# Tuning a minibinder against a DUF5655 protein

The target was a DUF5655 domain-containing protein from Eubacteriales, and the sequence used may be just one domain of it. The site was a surface of beta strands bordered by loops, addressed here by a 71-residue helical minibinder.

Target sequence: MSIEELMFFQGMPQMLPIYTTLLEQLTRRHPDITVKVSKTQISLRNRYVFAAVSLPWRKVKGWPTEYLLLTFGLSHHREHPRIVQAVEPYPNRWTHHVLLTHPNQVDQTILDWVEEAYQFALVK

Starting binder: MKKNLFEKIKEDPILEGYVFEYLKSEMDEENELPESVLDKMEKKLSELEIFSIIFIAEEIFERLLKKYKEQ

The predicted pose of the binder on its target:
């Protein structure tokens, strides 16, 4: 874990265990994943960004005040109760957004979705 | 019928300009967050739409740059 990754969480350190849980599971399966820390997100990439995490930007009505936002990209629209919104920023590019509030929410459902995103990023 | 976000941006040259300026600063790795540009984007886009743009920034930026070169 880099210093940049740690510093990203300094404003909300209680979200760090969610990120470390996710990163450990993903890197165990895919040691080739590279991490880029920016002001707005930590992105995970192989050929392209396939997943990213963000901290709360502004209050959103109906959302918890503390969460880690997981974003993953697919070529199609996936609907699921855990996906709070899906956005198509470009044709056949769908970002899916999930609110995570505890490390135990990084379960097989999340890992399967991120795996699908990983595979899509390799071939898109 | 819903338009994808990229079409929504293309139909609004003022918004497209703000998006391009933000993405340019991200690609150039500037030290400052362009908060005034983000504030302007937020008047037209939701937070998740903005995060979505940031998520695929390289793909959107390359396409906008190509568009501008062809003009």

The binder's fourth helix lay across the strands. Its first helix met the target loop around Pro89, and its third met the loop carrying the target's Trp57 and Arg58.

All structures and binding changes here were computed by a model, not observed in an experiment. Each trial made two mutations in the template, meaning the best binder so far, and was compared with it.

Trial 1. Arginine went in place of the binder's Leu33, which grazed the target's Lys39, and valine in place of Ser52, which sat against the target's Val87 and Pro89 and hydrogen-bonded to its Thr95. Predicted binding was much weaker, and the binder could not be placed with confidence. Valine is branched and lacks a hydroxyl, so it may have fitted poorly, though the arginine could also have been responsible.

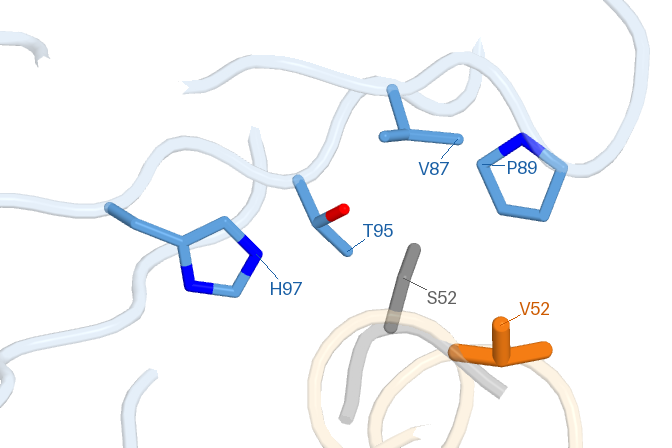
Valine in place of Ser52 near the target's Val87, Pro89, Thr95 and His97, with the old side chain gray, the new one orange and target residues blue. The close-ups each come from a single predicted structure, whose polar contacts are dashed; the description keeps to bonds found in a majority of the models.

Trial 2. The binder received histidine in place of Phe55 and phenylalanine in place of Arg63. Phe55 had nestled among the target's Val49 to Ala52, Thr71 to Gly73 and Thr95, while Arg63 hydrogen-bonded to the target's Tyr90. Predicted binding became far weaker. No reliable pose emerged, plausibly because a smaller, polar ring suited that largely nonpolar patch badly.

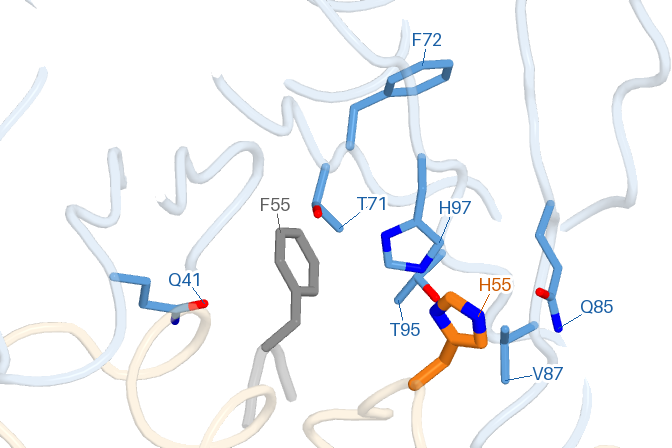
Histidine in place of Phe55, laid onto the earlier pose, near the target's Thr71, Phe72 and Thr95.

Trial 3. This variant had arginine in place of the binder's Leu5 and aspartate in place of Glu30. Leu5 had rested on the target's Val87 and Pro89, with a backbone hydrogen bond to its Glu88, and Glu30 had no lasting contact. Predicted binding was weaker. Arg5 held on to nothing, and neighboring Phe6 lost its backbone bond to the target's Pro89, suggesting that leucine had anchored this stretch.

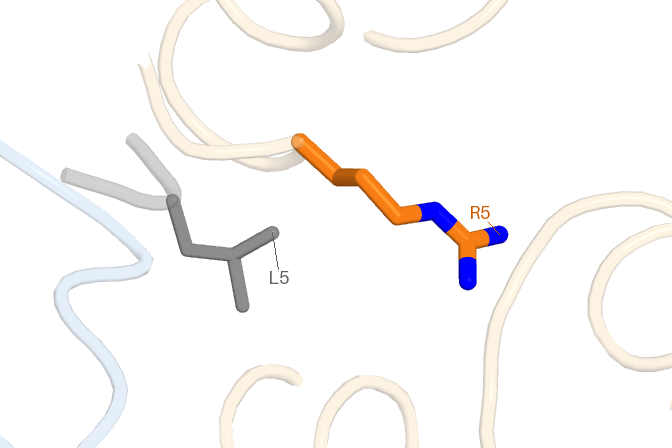
Arginine in place of Leu5, with the old binder laid onto the new pose and no target residue close enough to draw.

Trial 4. Aspartate in place of the binder's Glu30 returned, now with tyrosine in place of Glu58, which had formed a salt bridge with the target's Arg45. The result was weaker predicted binding. Tyr58 hydrogen-bonded to the target's Lys36 instead, probably a poor trade for the charge pair.

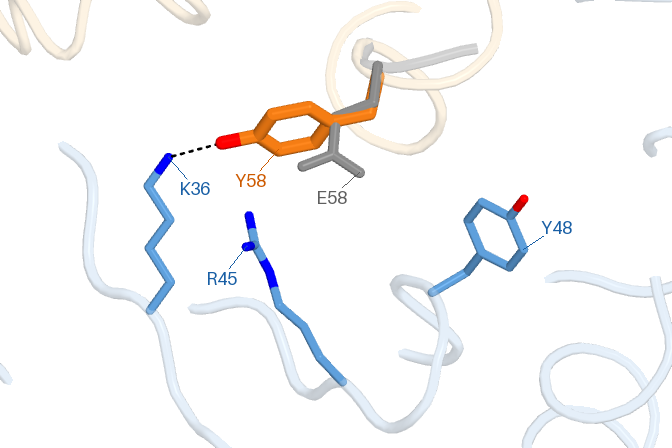
Tyrosine in place of Glu58, with the target's Lys36, Arg45 and Tyr48.

Trial 5. Lysine was put in place of the binder's Gly17, which had no steady partner, and alanine in place of Ser52, the hydrogen-bond partner of the target's Thr95. Binding was predicted to be weaker. Ala52 still touched the target's Val87 and Thr95, but the hydrogen bond was gone. That loss may explain the result, although Lys17 could have mattered without touching the target.

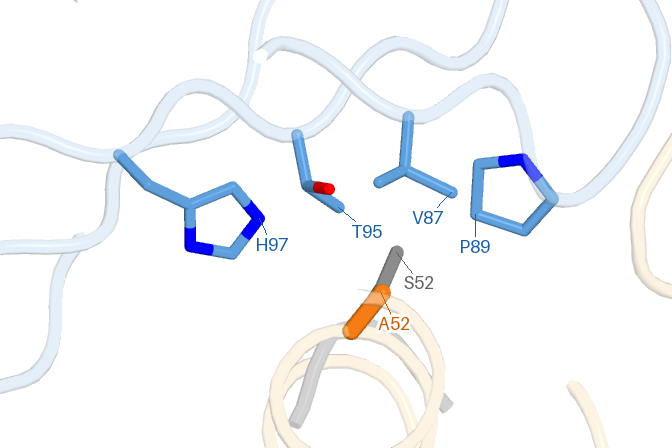
Alanine in place of Ser52, with the target's Val87, Pro89, Thr95 and His97.

Trial 6. Histidine in place of the binder's Ser52, beside the target's Thr95, came with aspartate in place of Asn31, which had no regular contact. Predicted binding was about the same, so the starting design remained the template. His52 hydrogen-bonded to the target's Thr95 and His97, hinting that a polar group mattered more here than small size.

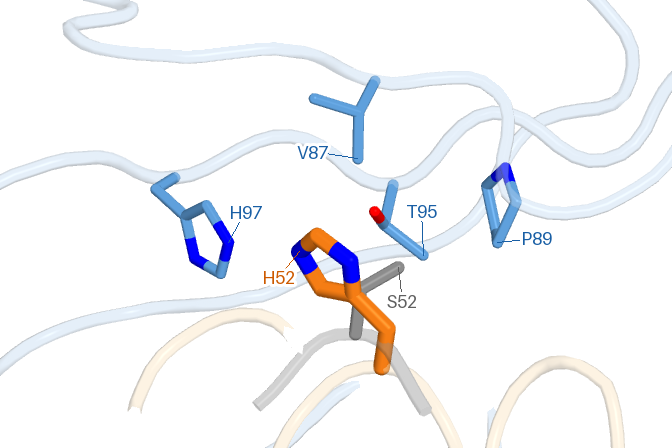
Histidine in place of Ser52, with the target's Val87, Pro89, Thr95 and His97.

Trial 7. The binder took glycine in place of Leu48 and histidine in place of Phe51. Leu48 had leaned on the target's Trp63, Leu69, Gln85 and His97, and Phe51 on its Ser54, Trp57 and Leu69. Predicted binding was stronger, and this became the template. The backbone of Gly48 hydrogen-bonded to the target's Gln85 and His97, while His51 bonded to its Ser54 and stayed against its Leu69. Less bulk may have let the helix reach these polar groups.

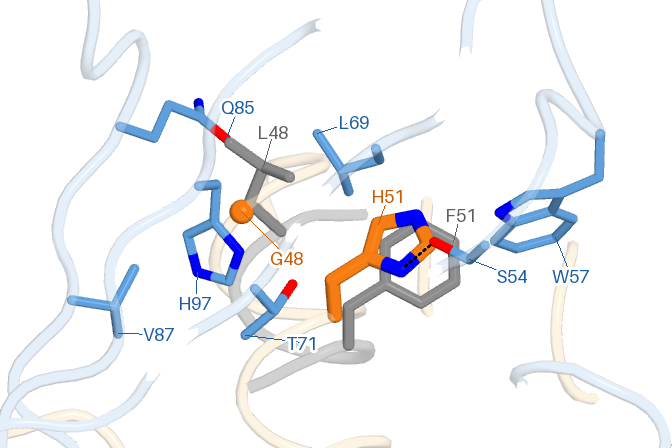
Glycine in place of Leu48 and histidine in place of Phe51, near the target's Ser54, Leu69, Gln85 and His97.

Trial 8. Aspartate went in place of the binder's Tyr22, which hydrogen-bonded to the target's Thr40, and asparagine in place of Glu49, which lay on the target's Val87. Much weaker binding was predicted. Asp22 had no steady contact, Asn49 bonded to the target's Gln85 and His97, and the pose shifted. The binder's Asn4 lost its hold on the target's Glu88 to Tyr90, so new hydrogen bonds apparently came at the expense of the overall fit.

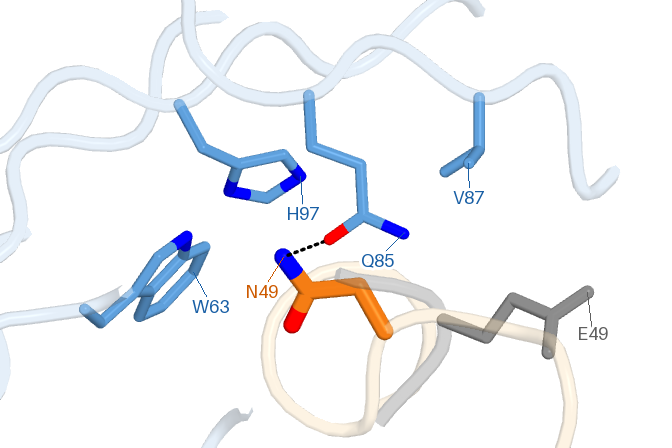
Asparagine in place of Glu49, with the target's Trp63, Gln85, Val87 and His97.

Trial 9. Next came asparagine in place of the binder's His51, bonded to the target's Ser54, and leucine in place of Arg63, which rested on the target's Tyr90. Predicted binding barely moved, and the template stayed. Asn51 found hydrogen bonds to the target's Trp57 and Gln85, and Leu63 kept the Tyr90 contact. This tolerance at position 63 made the loss of Phe55 the likelier cause in trial 2.

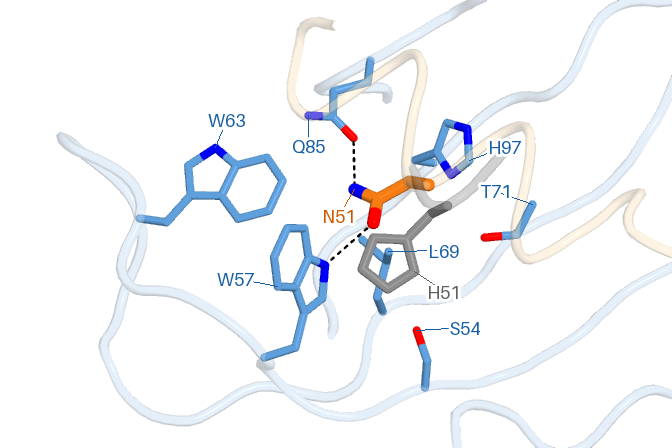
Asparagine in place of His51, with the target's Ser54, Trp57, Leu69 and Gln85.

Trial 10. The mutations were phenylalanine in place of the binder's Leu38, which touched the target's Trp57, and alanine in place of Glu58, the partner of the target's Arg45. Predicted binding came out far weaker. Phe38 still met the tryptophan, but Ala58 made no steady contact. As in trial 4, the missing salt bridge was a likely cost, though the bulkier ring may have added to it.

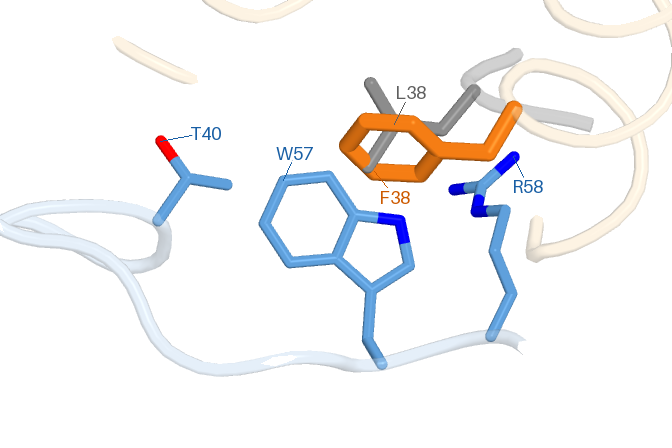
Phenylalanine in place of Leu38, with the target's Thr40, Trp57 and Arg58.

Trial 11. Asparagine went in place of both the binder's Glu29, which brushed the target's Lys39, and Ile56, which lay against its Pro89 and Tyr90. This gave stronger predicted binding and a new template. Asn29 made no lasting contact, whereas Asn56 hydrogen-bonded to the target's Thr95. An amide may have suited that hydroxyl better than a hydrocarbon did, but neither mutation was tested alone.

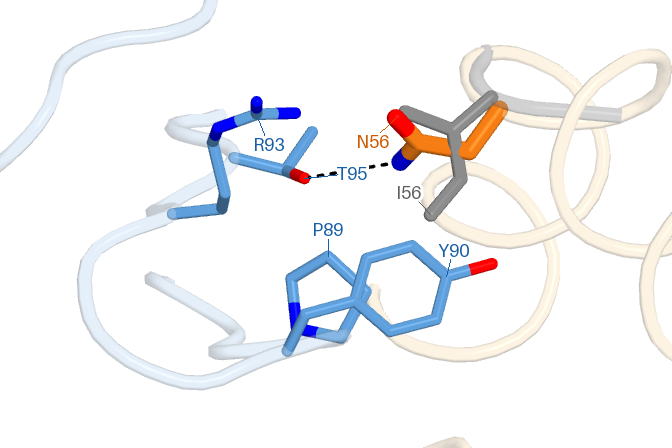
Asparagine in place of Ile56, with the target's Pro89, Tyr90, Arg93 and Thr95.

Trial 12. This binder carried histidine in place of Tyr22, bonded to the target's Thr40, and arginine in place of Glu47. Glu47 had formed a salt bridge with the target's Arg58 and touched its Trp57, Val60 and Trp63. Predicted binding was essentially unchanged, and neither mutation was kept. His22 lost its contact, while Arg47 lay along the same loop. The binder's Asp39 now paired with the target's Arg58, perhaps compensating for the charge reversal.

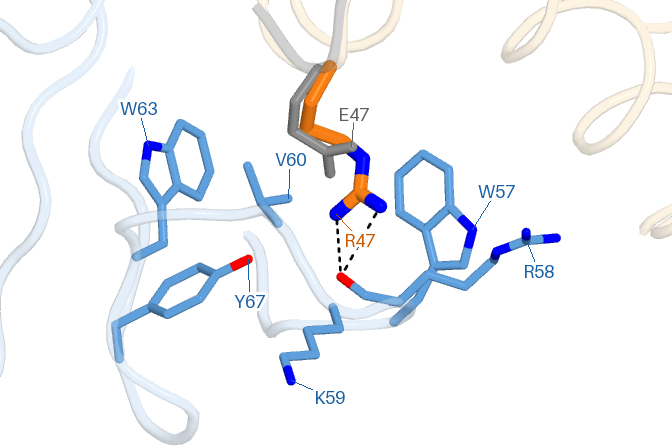
Arginine in place of Glu47, with the target's Trp57, Arg58, Val60 and Trp63.

Trial 13. Phenylalanine in place of the binder's Tyr22, still bonded to the target's Thr40, was paired with methionine in place of Glu42, which had a salt bridge to the target's Arg58. Binding was predicted to be stronger, and both mutations entered the template. Phe22 only skimmed the threonine, while Met42 lay against the target's Trp57 and Arg58. A flexible nonpolar chain may have covered the ring and the arginine's stem better than glutamate had.

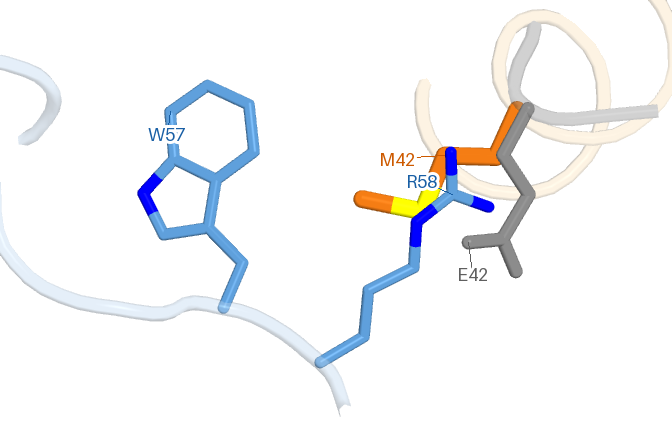
Methionine in place of Glu42, with the target's Trp57 and Arg58.

Trial 14. Leucine went in place of the binder's Phe6, which rested on the target's Tyr90, and phenylalanine in place of Glu47, still paired with the target's Arg58. Predicted binding held about level, leaving the template as it was. Leu6 lost the tyrosine contact but kept the backbone bond to the target's Pro89. Phe47 met the target's Trp57, Val60 and Trp63, possibly making up in packing for the lost salt bridge.

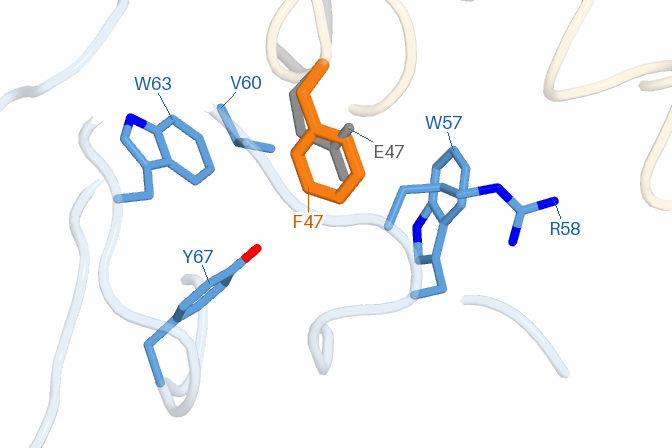
Phenylalanine in place of Glu47, with the target's Trp57, Arg58, Val60 and Trp63.

Trial 15. Leucine was again put in place of the binder's Phe6, beside the target's Tyr90, along with glutamine in place of Glu32, which grazed the target's Lys39. No real change in binding was predicted, and the template stood. Gln32 had no steady partner, and Leu6 again kept the backbone bond, suggesting that the ring at position 6 was dispensable.

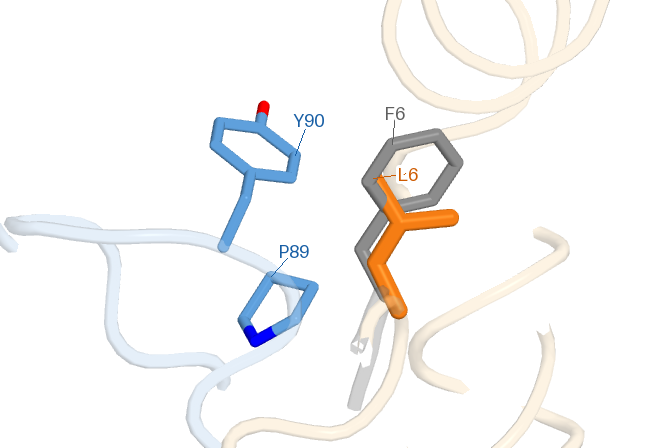
Leucine in place of Phe6, with the target's Pro89 and Tyr90.

Trial 16. The binder received threonine in place of Asn4, which lay along the target's Glu88 to Tyr90, and glutamine in place of Glu47, the partner of the target's Arg58. Predicted binding grew stronger, making this the template. Thr4 reached the target's Pro91 and hydrogen-bonded to the backbone of its Pro89. Gln47 bonded to the backbone of the target's Trp57 and Arg58, while the binder's Glu35 paired with that arginine. Firmer holds on both loops may have outweighed the loss of Asn56's bond to the target's Thr95.

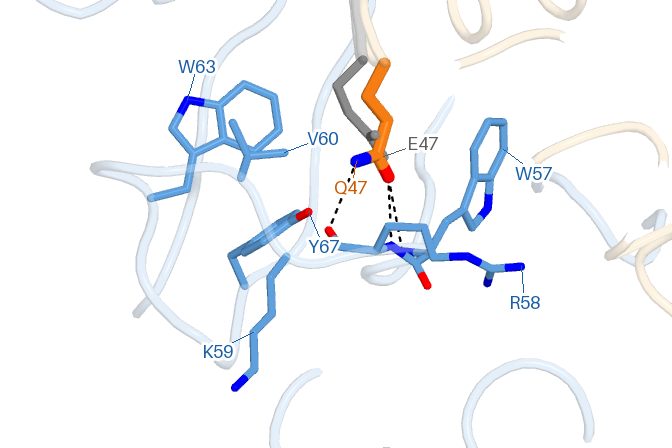
Glutamine in place of Glu47, with the target's Trp57, Arg58, Val60 and Trp63.

Trial 17. Valine went in place of the binder's Ser25, which had no steady contact, and glutamate in place of Gln47, which bonded to the target's loop backbone. Predicted binding was weaker. Glu47 regained the salt bridge to the target's Arg58 but lost the backbone bonds, and Val25 found no partner. This suggested an advantage for the amide, which can donate hydrogen bonds as a carboxylate cannot.

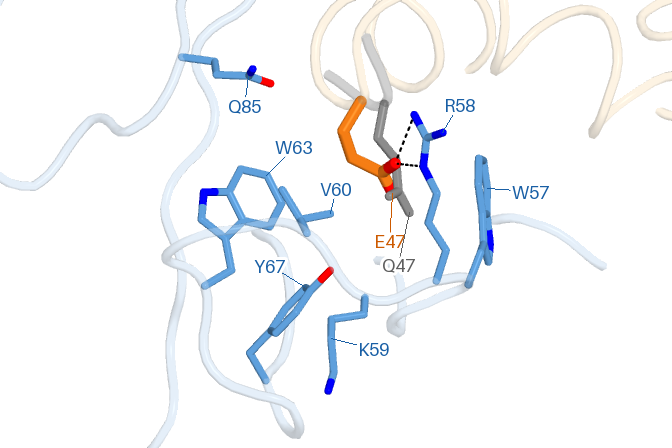
Glutamate in place of Gln47, with the target's Trp57, Arg58, Val60 and Trp63.

Trial 18. Asparagine in place of the binder's Met1, which had no regular contact, accompanied lysine in place of Leu38, which rested on the target's Trp57 and Arg58. Weaker binding was predicted. Lys38 touched only the tryptophan, and the binder's Glu35 and Asp39 lost their salt bridges to the arginine. The added positive charge may have repelled it or competed for those acids.

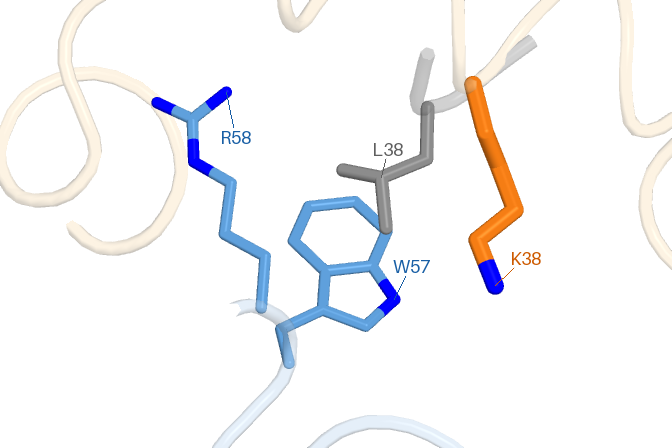
Lysine in place of Leu38, with the target's Trp57 and Arg58.

Trial 19. Lysine again went in place of the binder's Leu38, against the target's Trp57 and Arg58, now with leucine in place of Met41, which had no lasting contact. Predicted binding was weaker here too. Lys38 again lost the arginine contact, and the binder's Gln47 lost its backbone bonds to that loop. With two different companion mutations off the interface, lysine was the probable common cause.

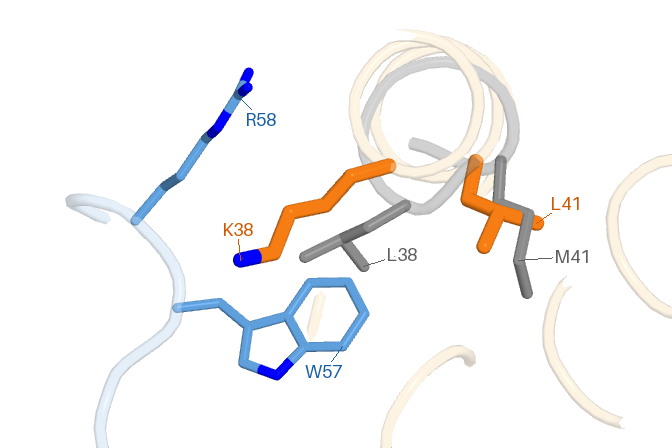
Lysine in place of Leu38 and leucine in place of Met41, with the target's Trp57 and Arg58.

The best design came from trial 16, with a confidently modeled interface and far stronger predicted binding than the start. It carried the binder mutations Thr4, Phe22, Asn29, Met42, Gln47, Gly48, His51 and Asn56.

Final binder: MKKTLFEKIKEDPILEGYVFEFLKSEMDNENELPESVLDKMMKKLSQGEIHSIIFNAEEIFERLLKKYKEQ

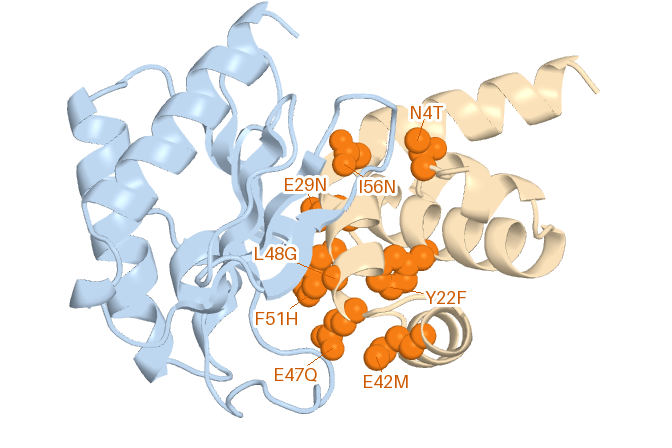
The final complex, with the target pale blue, the binder pale orange and side chains that differ from the start as orange spheres.

Because mutations came in pairs, preferences at single positions remained inferences. On the strands, the predictions favored a large nonpolar ring at binder position 55, an acid at 58 facing the target's Arg45, and a hydrogen-bonding side chain at 52 facing its Thr95. They also favored glycine at binder position 48 together with a polar residue at 51.

At the target's Pro89 loop, they favored keeping the binder's Leu5 and the backbone bonds around it, with threonine at 4 and asparagine at 56 as plausible helpers. At the target's Trp57 and Arg58, they favored leucine at binder position 38, methionine at 42 and glutamine at 47, with acids nearby for the arginine. Binder positions 6 and 63 tolerated leucine.

The predictions argued against positive charge at binder positions 5 and 38, histidine at 55, nonpolar residues at 52, removal of the acid at 58, and combining aspartate at 22 with asparagine at 49.